User: The target is the plasmid stabilization protein from Streptomyces: MSAYRITFSAQARADLLALGELLAQEVLVGITAELGTDPHGGTSIERPLGGGPWDRVAFVAGWATVRYLVSEGPGIDPPVITVIRVIP

The starting antibody Fv, numbered sequentially along each chain, is: VH: EVQLVQSGAEVKKPGESLKISCKGSGYTFTNYAIAWVRQMPGKGLEWMGMIDPDDSATRYSPSFQGQVTISADKSITTAYLQWSSLKASDTAMYYCARLSVRNFLVPEYWGQGTLVTVSS VL: DIVMTQTPLSSPVTLGQPASISCRSSQSLLHSSGRTSLSWLQQRPGQPPRLLIYKGSTRASGVPDRFSGSGAGTDFTLKISRVEAEDVGVYYCMQDFRAPVTFGGGTKVEIK

Folding the sequences together gives this model.
Amino acid sequence: MSAYRITFSAQARADLLALGELLAQEVLVGITAELGTDPHGGTSIERPLGGGPWDRVAFVAGWATVRYLVSEGPGIDPPVITVIRVIP
Amino acid sequence: EVQLVQSGAEVKKPGESLKISCKGSGYTFTNYAIAWVRQMPGKGLEWMGMIDPDDSATRYSPSFQGQVTISADKSITTAYLQWSSLKASDTAMYYCARLSVRNFLVPEYWGQGTLVTVSS
Amino acid sequence: DIVMTQTPLSSPVTLGQPASISCRSSQSLLHSSGRTSLSWLQQRPGQPPRLLIYKGSTRASGVPDRFSGSGAGTDFTLKISRVEAEDVGVYYCMQDFRAPVTFGGGTKVEIK
């Protein structure tokens, strides 16, 4: 399976800063380990208000709700996860 | 404490427009979607639609698509439900509810309701 | 659309006795993650709905433990172990497995 490149929106960066260093680090590790290898599996679902199967929500690190977009398919190399929100 | 405070009761005539409001407080408004639920007199609950105030994404139940408009103004932490032309059949109690992103679309907190009466 | 069917329509219960409400969905509400997308709401007379149970069996904050939810797949049950006067009202099941969100028709619990 291809590794996903992970990037963060401005709001996601602000969400992480608001958690504080220890909790933010916990979430970042979880995003990499859980979403970076399988962004469609585990607790991942399509965001109910999303535009399609690329707009996703998952639980990460056992407690954080992460909204993200998956960009993949022909002409996209590497595939990309864009984290939009991190909600504690 | 989380609160959803809805605008007051309305008495209208058929053909009039109406916009009712649901103001959220005690939480970060853009973190949670808001749903609108109709309850016709003596009847059960009907899901009308929902909005994510973060990006204004909306989703309507099929029977309400094109019948109402759901919107939000995050600067005043308020969601809206509006009709361009009311019908007598729009007479009902209307609730807003805050949905849990963590628990999908579970309505964890409810407004007090807005009674809309449409009669000729 | 997922159809939610509740029985009974009305449940008159002697104070202090148990009540049991059934909800059946037209398709499975079990997500591949193991989550059951079934909730129970209570609406007391003249009040807005209130969340009682979500994820099939998890009580919401502040809900007494005399309320319990059970079931799996398509068949679900809400039980009130000892009905109190404040439990009078209408109870709805609700699914959030697939859009649009749909409710059961409601079950009225009343003291006889």

Reply: All structures and binding effects here are computed predictions that only experiments could confirm.

User: With H: and L: marking the binder's heavy and light chains, and target residues unprefixed, the first round replaces A with P at H:57 and V with W at H:101. H:A57 rests against L49, and H:V101 against T65. Is binding lost?

Reply: Yes, predicted binding declines, so the starting design remains the reference, the best so far. No reliable pose emerges, and neither replacement can be blamed individually.

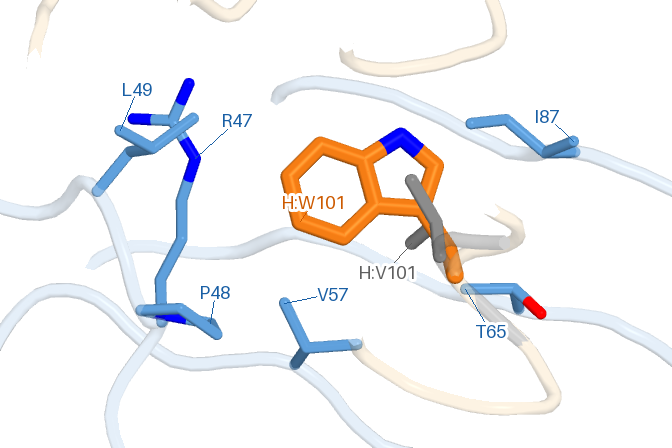
V to W at H:101, with the old side chain gray, the new one orange, and target residues including V57, T65 and I87 blue. Here and below, any dashes link polar atoms that lie close in one sampled model; the description keeps to bonds found in a majority of the models.

User: Does A to P at H:57 alone, at that L49 contact, compromise binding relative to the reference?

Reply: Yes, severely, in the prediction. The pose is again uncertain, but proline may strain the CDR-H2 backbone. Since the pair fares less badly, tryptophan at H:101 may partly offset the damage.

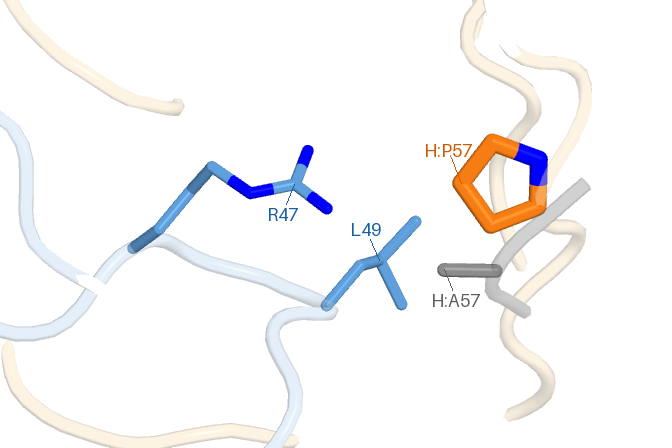
A to P at H:57, with target R47 and L49.

User: Consider L to D at H:105, where the leucine lies against P48. Does it raise, lower or preserve binding?

Reply: It lowers predicted binding sharply, leaving no dependable pose. A short, charged aspartate is probably a poor cover for the nonpolar ring of P48, since burying a charge means stripping away its water.

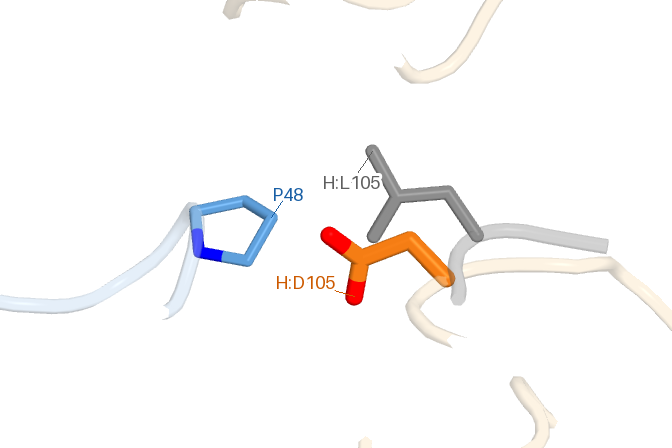
L to D at H:105, with target P48.

User: H:T58 only grazes L49. Would T to G at H:58 hurt how the binder sticks?

Reply: Yes, it's predicted to hurt badly, and the binder cannot be placed reliably. So faint a contact doesn't explain the loss. Flexible glycine may loosen the segment holding H:A57 and H:R59 against the target.

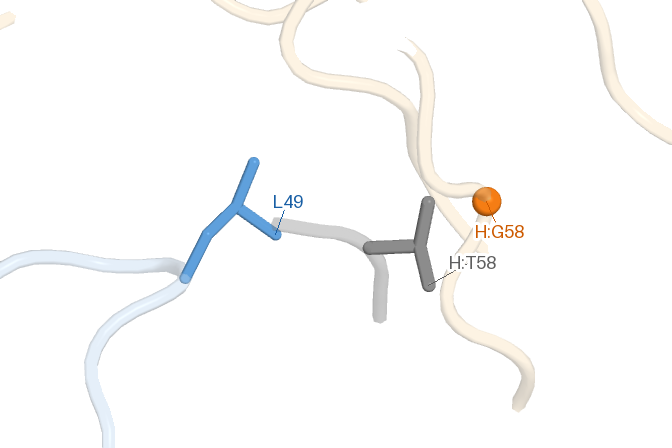
T to G at H:58, with target L49.

User: H:R102 contacts F59 and hydrogen-bonds to the W63 backbone, while H:F104 leans on I45. What is the expected effect of R to A at H:102 with F to Q at H:104?

Reply: They are expected to enhance binding, and both enter the reference. H:A102 just brushes P48 and V57, and H:Q104 has no lasting contact, so the new contacts don't explain the gain. Shedding bulk, or a positive charge near an arginine-rich surface, may let CDR-H3 settle better.

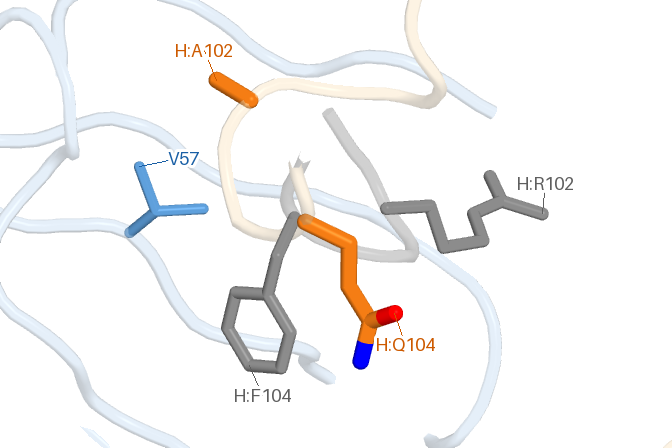
R to A at H:102 and F to Q at H:104, with target V57 and the old binder laid onto the new pose.

User: H:D54 forms a salt bridge with R85. Is binding lost with D to R at H:54?

Reply: Yes, predicted binding falls steeply, with no trustworthy pose. The likely cause is charge reversal, which turns attraction to R85 into repulsion.

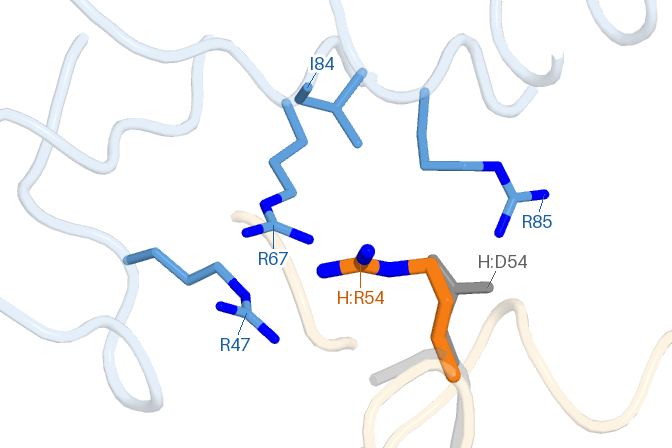
D to R at H:54, laid onto the earlier design's pose, with target R47, R67, I84 and R85.

User: H:N31 hydrogen-bonds to R85 and touches I87, and H:D55 forms salt bridges with R47 and R67. Does N to Q at H:31 with D to E at H:55 compromise binding?

Reply: Yes, modelled binding is far weaker, and the pose is unresolved. Each replacement keeps its chemistry but adds a methylene group, suggesting that reach matters at one or both positions.

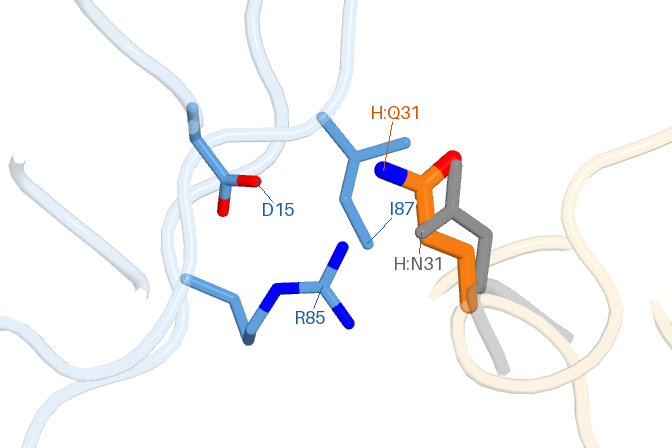
N to Q at H:31, laid onto the earlier design's pose, with target D15, R85 and I87.

User: Consider A to Y at H:33 with N to L at H:103. H:A33 scarcely reaches L49, while H:N103 lies against I45, V57 and F59. Does this round raise, lower or preserve binding?

Reply: It raises predicted binding, and both replacements carry forward. H:Y33 covers P48 and L49, and H:L103 keeps the asparagine's partners while adding A58. Better nonpolar coverage probably outweighs losing the H:R59 hydrogen bond to the G50 backbone and the close contact of H:V101 with T65. The credit can't be divided between them.

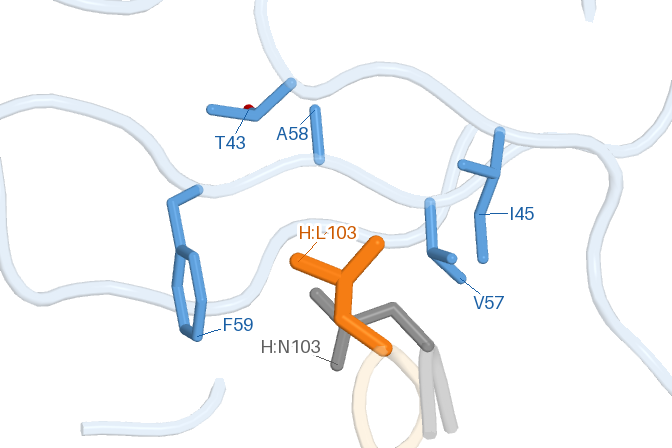
N to L at H:103, with target T43, I45, V57, A58 and F59.

User: H:Y33 now sits on P48 and L49, and H:L105 on P48. Would Y to F at H:33 with L to R at H:105 hurt?

Reply: Yes, it's predicted to hurt greatly, and no convincing pose appears. Together with the earlier aspartate, this suggests H:105 tolerates charge poorly, though losing the tyrosine hydroxyl could also matter.

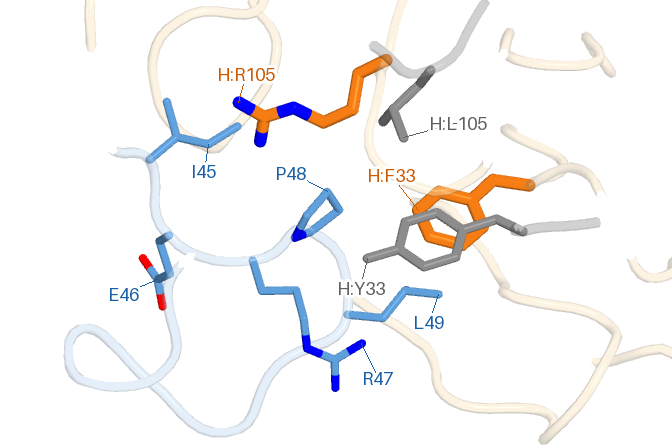
Y to F at H:33 and L to R at H:105, with target I45 through L49.

User: What is the expected effect of Y to M at H:33, over P48 and L49, with I to L at H:51, which only skims L49?

Reply: They are expected to diminish binding greatly. H:M33 keeps L49 but loses P48, while H:L51 still skims L49. H:V101 and H:L103 both lose F59, although H:V101 regains T65. Methionine may lack the breadth of a ring, or the H:51 replacement may shift the loops.

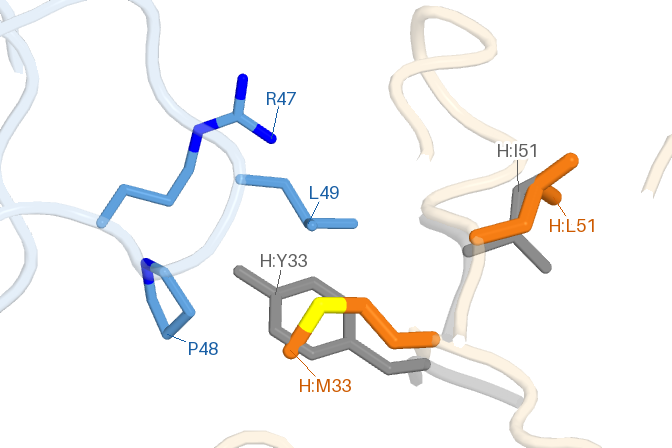
Y to M at H:33 and I to L at H:51, with target R47, P48 and L49.

User: H:T30 hydrogen-bonds to R85 through its own backbone. Is binding lost with T to D at H:30?

Reply: Yes, computed binding declines. H:D30 hardly meets R85, and the hydrogen bond is gone. Backbone placement seems to matter more here than offering the arginine another negative charge.

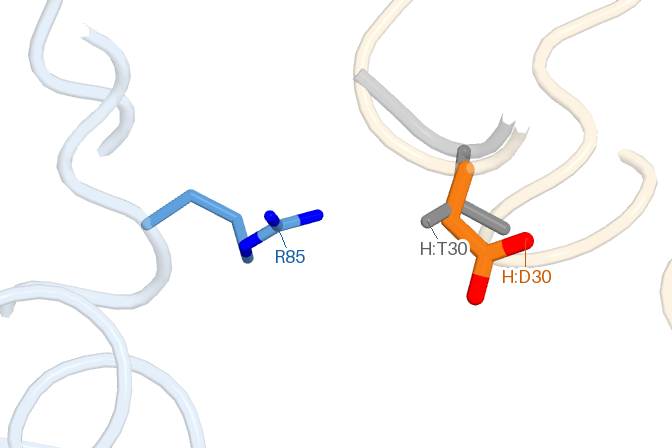
T to D at H:30, with target R85.

User: H:L103 nestles against I45, V57, A58 and F59, while L:S33 has no stable contact. Does L to Y at H:103 with S to L at L:33 compromise binding relative to the reference?

Reply: Yes, it's predicted to. L:L33 gains a contact with T43, but H:Y103 loses A58 while keeping the others. Tyrosine may fit this patch less snugly than leucine, though either replacement could be responsible.

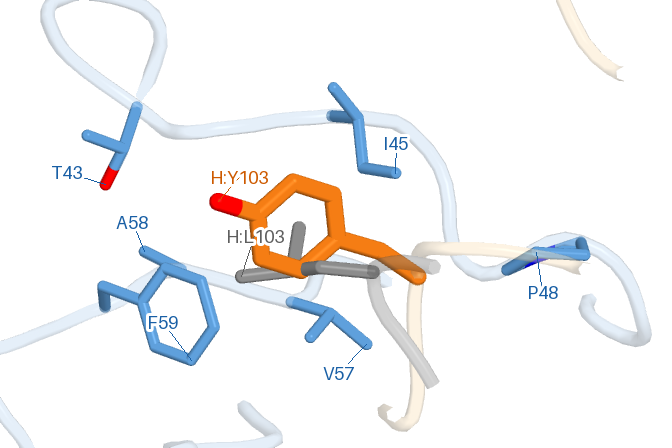
L to Y at H:103, with target residues including I45, V57, A58 and F59.

User: Consider G to A at L:56 with A to P at L:99, neither of which steadily touches the target. Do they raise, lower or preserve binding?

Reply: They raise modelled binding, and both join the reference. L:A56 still makes no consistent contact and L:P99 only brushes P48, but H:M50 now meets P48 and H:D52 meets L49. Both replacements restrict backbone freedom, so they may help indirectly by steadying the binding site.

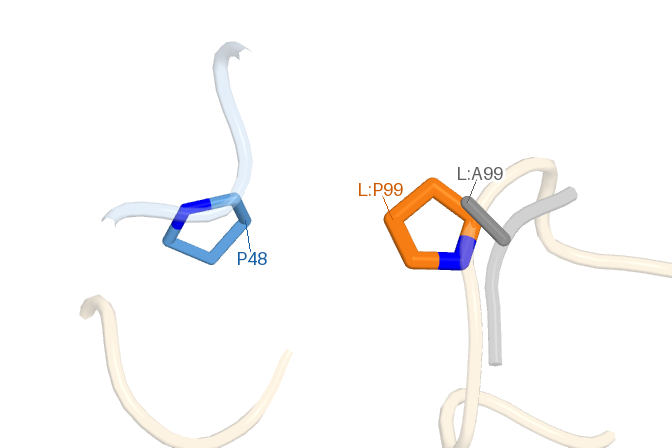
A to P at L:99, with target P48.

User: H:N31 engages R85 and I87, and H:M50 lies against P48 and L49. Would N to E at H:31 with M to W at H:50 hurt?

Reply: Yes, a large loss is predicted, without a reliable pose. Glutamate may be too long to preserve the R85 hydrogen bond, or tryptophan may crowd P48 and L49.

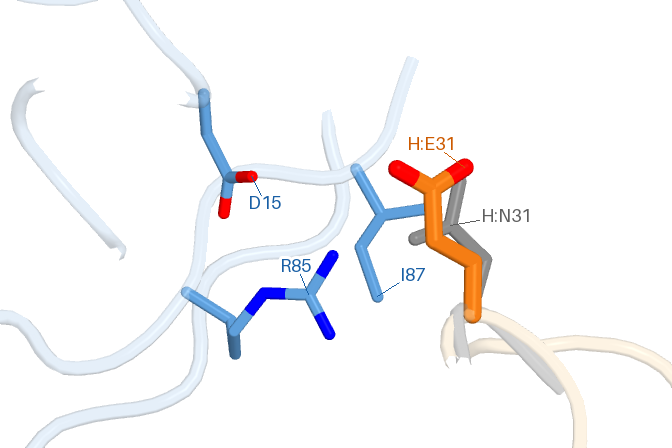
N to E at H:31, laid onto the earlier design's pose, with target D15, R85 and I87.

User: H:V101 now makes only glancing contact with T65. What is the expected effect of V to N at H:101?

Reply: It is expected to enhance binding, and this becomes the reference. H:N101 settles against F59, as does H:Q104. No new hydrogen bond to the target appears, so the gain may come from CDR-H3 fitting better around that ring.

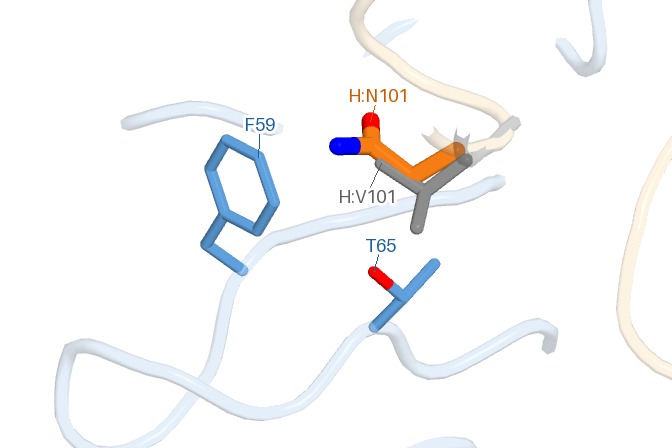
V to N at H:101, with target F59 and T65.

User: H:N31 still bonds to R85 and touches I87, and H:A102 rests on V57. Is binding lost with N to V at H:31 and A to S at H:102?

Reply: Yes, predicted binding drops heavily. H:V31 keeps I87 but loses the R85 hydrogen bond, and H:S102 only grazes I45, P48, V57 and T65. H:L103 gains T65, but H:T30 loses its bond to R85, H:D54 its close packing with R85, and H:R59 its contact with L49. Valine's side chain cannot hydrogen-bond, which plausibly unsettles the network around R85, though serine may contribute.

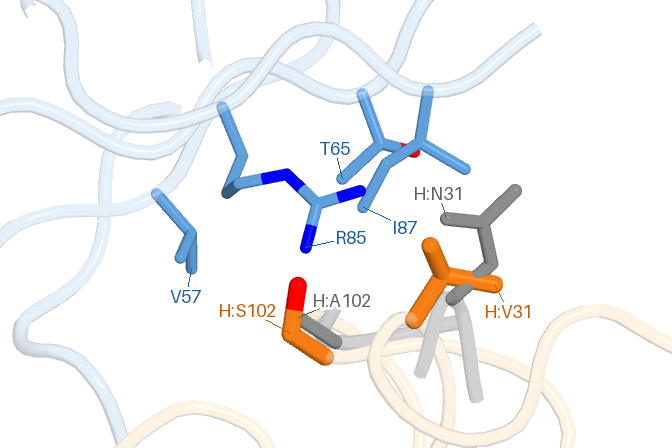
N to V at H:31 and A to S at H:102, with target V57, T65, R85 and I87.

User: Which design is best overall?

Reply: It carries H:Y33, H:N101, H:A102, H:L103, H:Q104, L:A56 and L:P99. It is predicted to bind far better than the start, with a confidently modelled interface.

Its sequence is: VH: EVQLVQSGAEVKKPGESLKISCKGSGYTFTNYYIAWVRQMPGKGLEWMGMIDPDDSATRYSPSFQGQVTISADKSITTAYLQWSSLKASDTAMYYCARLSNALQLVPEYWGQGTLVTVSS VL: DIVMTQTPLSSPVTLGQPASISCRSSQSLLHSSGRTSLSWLQQRPGQPPRLLIYKASTRASGVPDRFSGSGAGTDFTLKISRVEAEDVGVYYCMQDFRPPVTFGGGTKVEIK

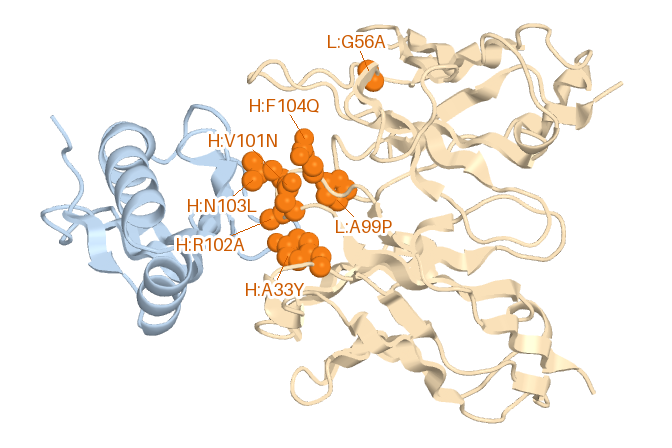
The final complex, with the target pale blue, the binder pale orange, and side chains that differ from the start as orange spheres.

User: What does this target want from a binder?

Reply: At the target's arginines, the predictions favor short polar and acidic partners: H:D52 for R47, H:D55 for R47 and R67, and H:D54, H:N31 and the H:T30 backbone for R85.

Around the P48 and L49 loop, they favor largely nonpolar cover from aromatic H:Y33, flexible H:M50, small H:A57 and aliphatic H:L105, with H:R59 bonding to the P48 backbone. On the patch formed by I45, V57, A58 and F59, they favor leucine at H:103 beside a small H:A102, with neutral H:N101 and H:Q104 against F59. The light chain adds H31 and S33 of its own, L:H31 on I45 and L:S33 on T43, while L:A56 and L:P99 may lend indirect support.

The predictions argue against reversing the charge at H:54, adding charge at H:105 or aspartate at H:30, and putting proline at H:57 or glycine at H:58. Replacing H:N31 or H:Y33, lengthening H:D55 and enlarging H:M50 or H:L103 also look unfavorable, though that evidence comes only from paired replacements.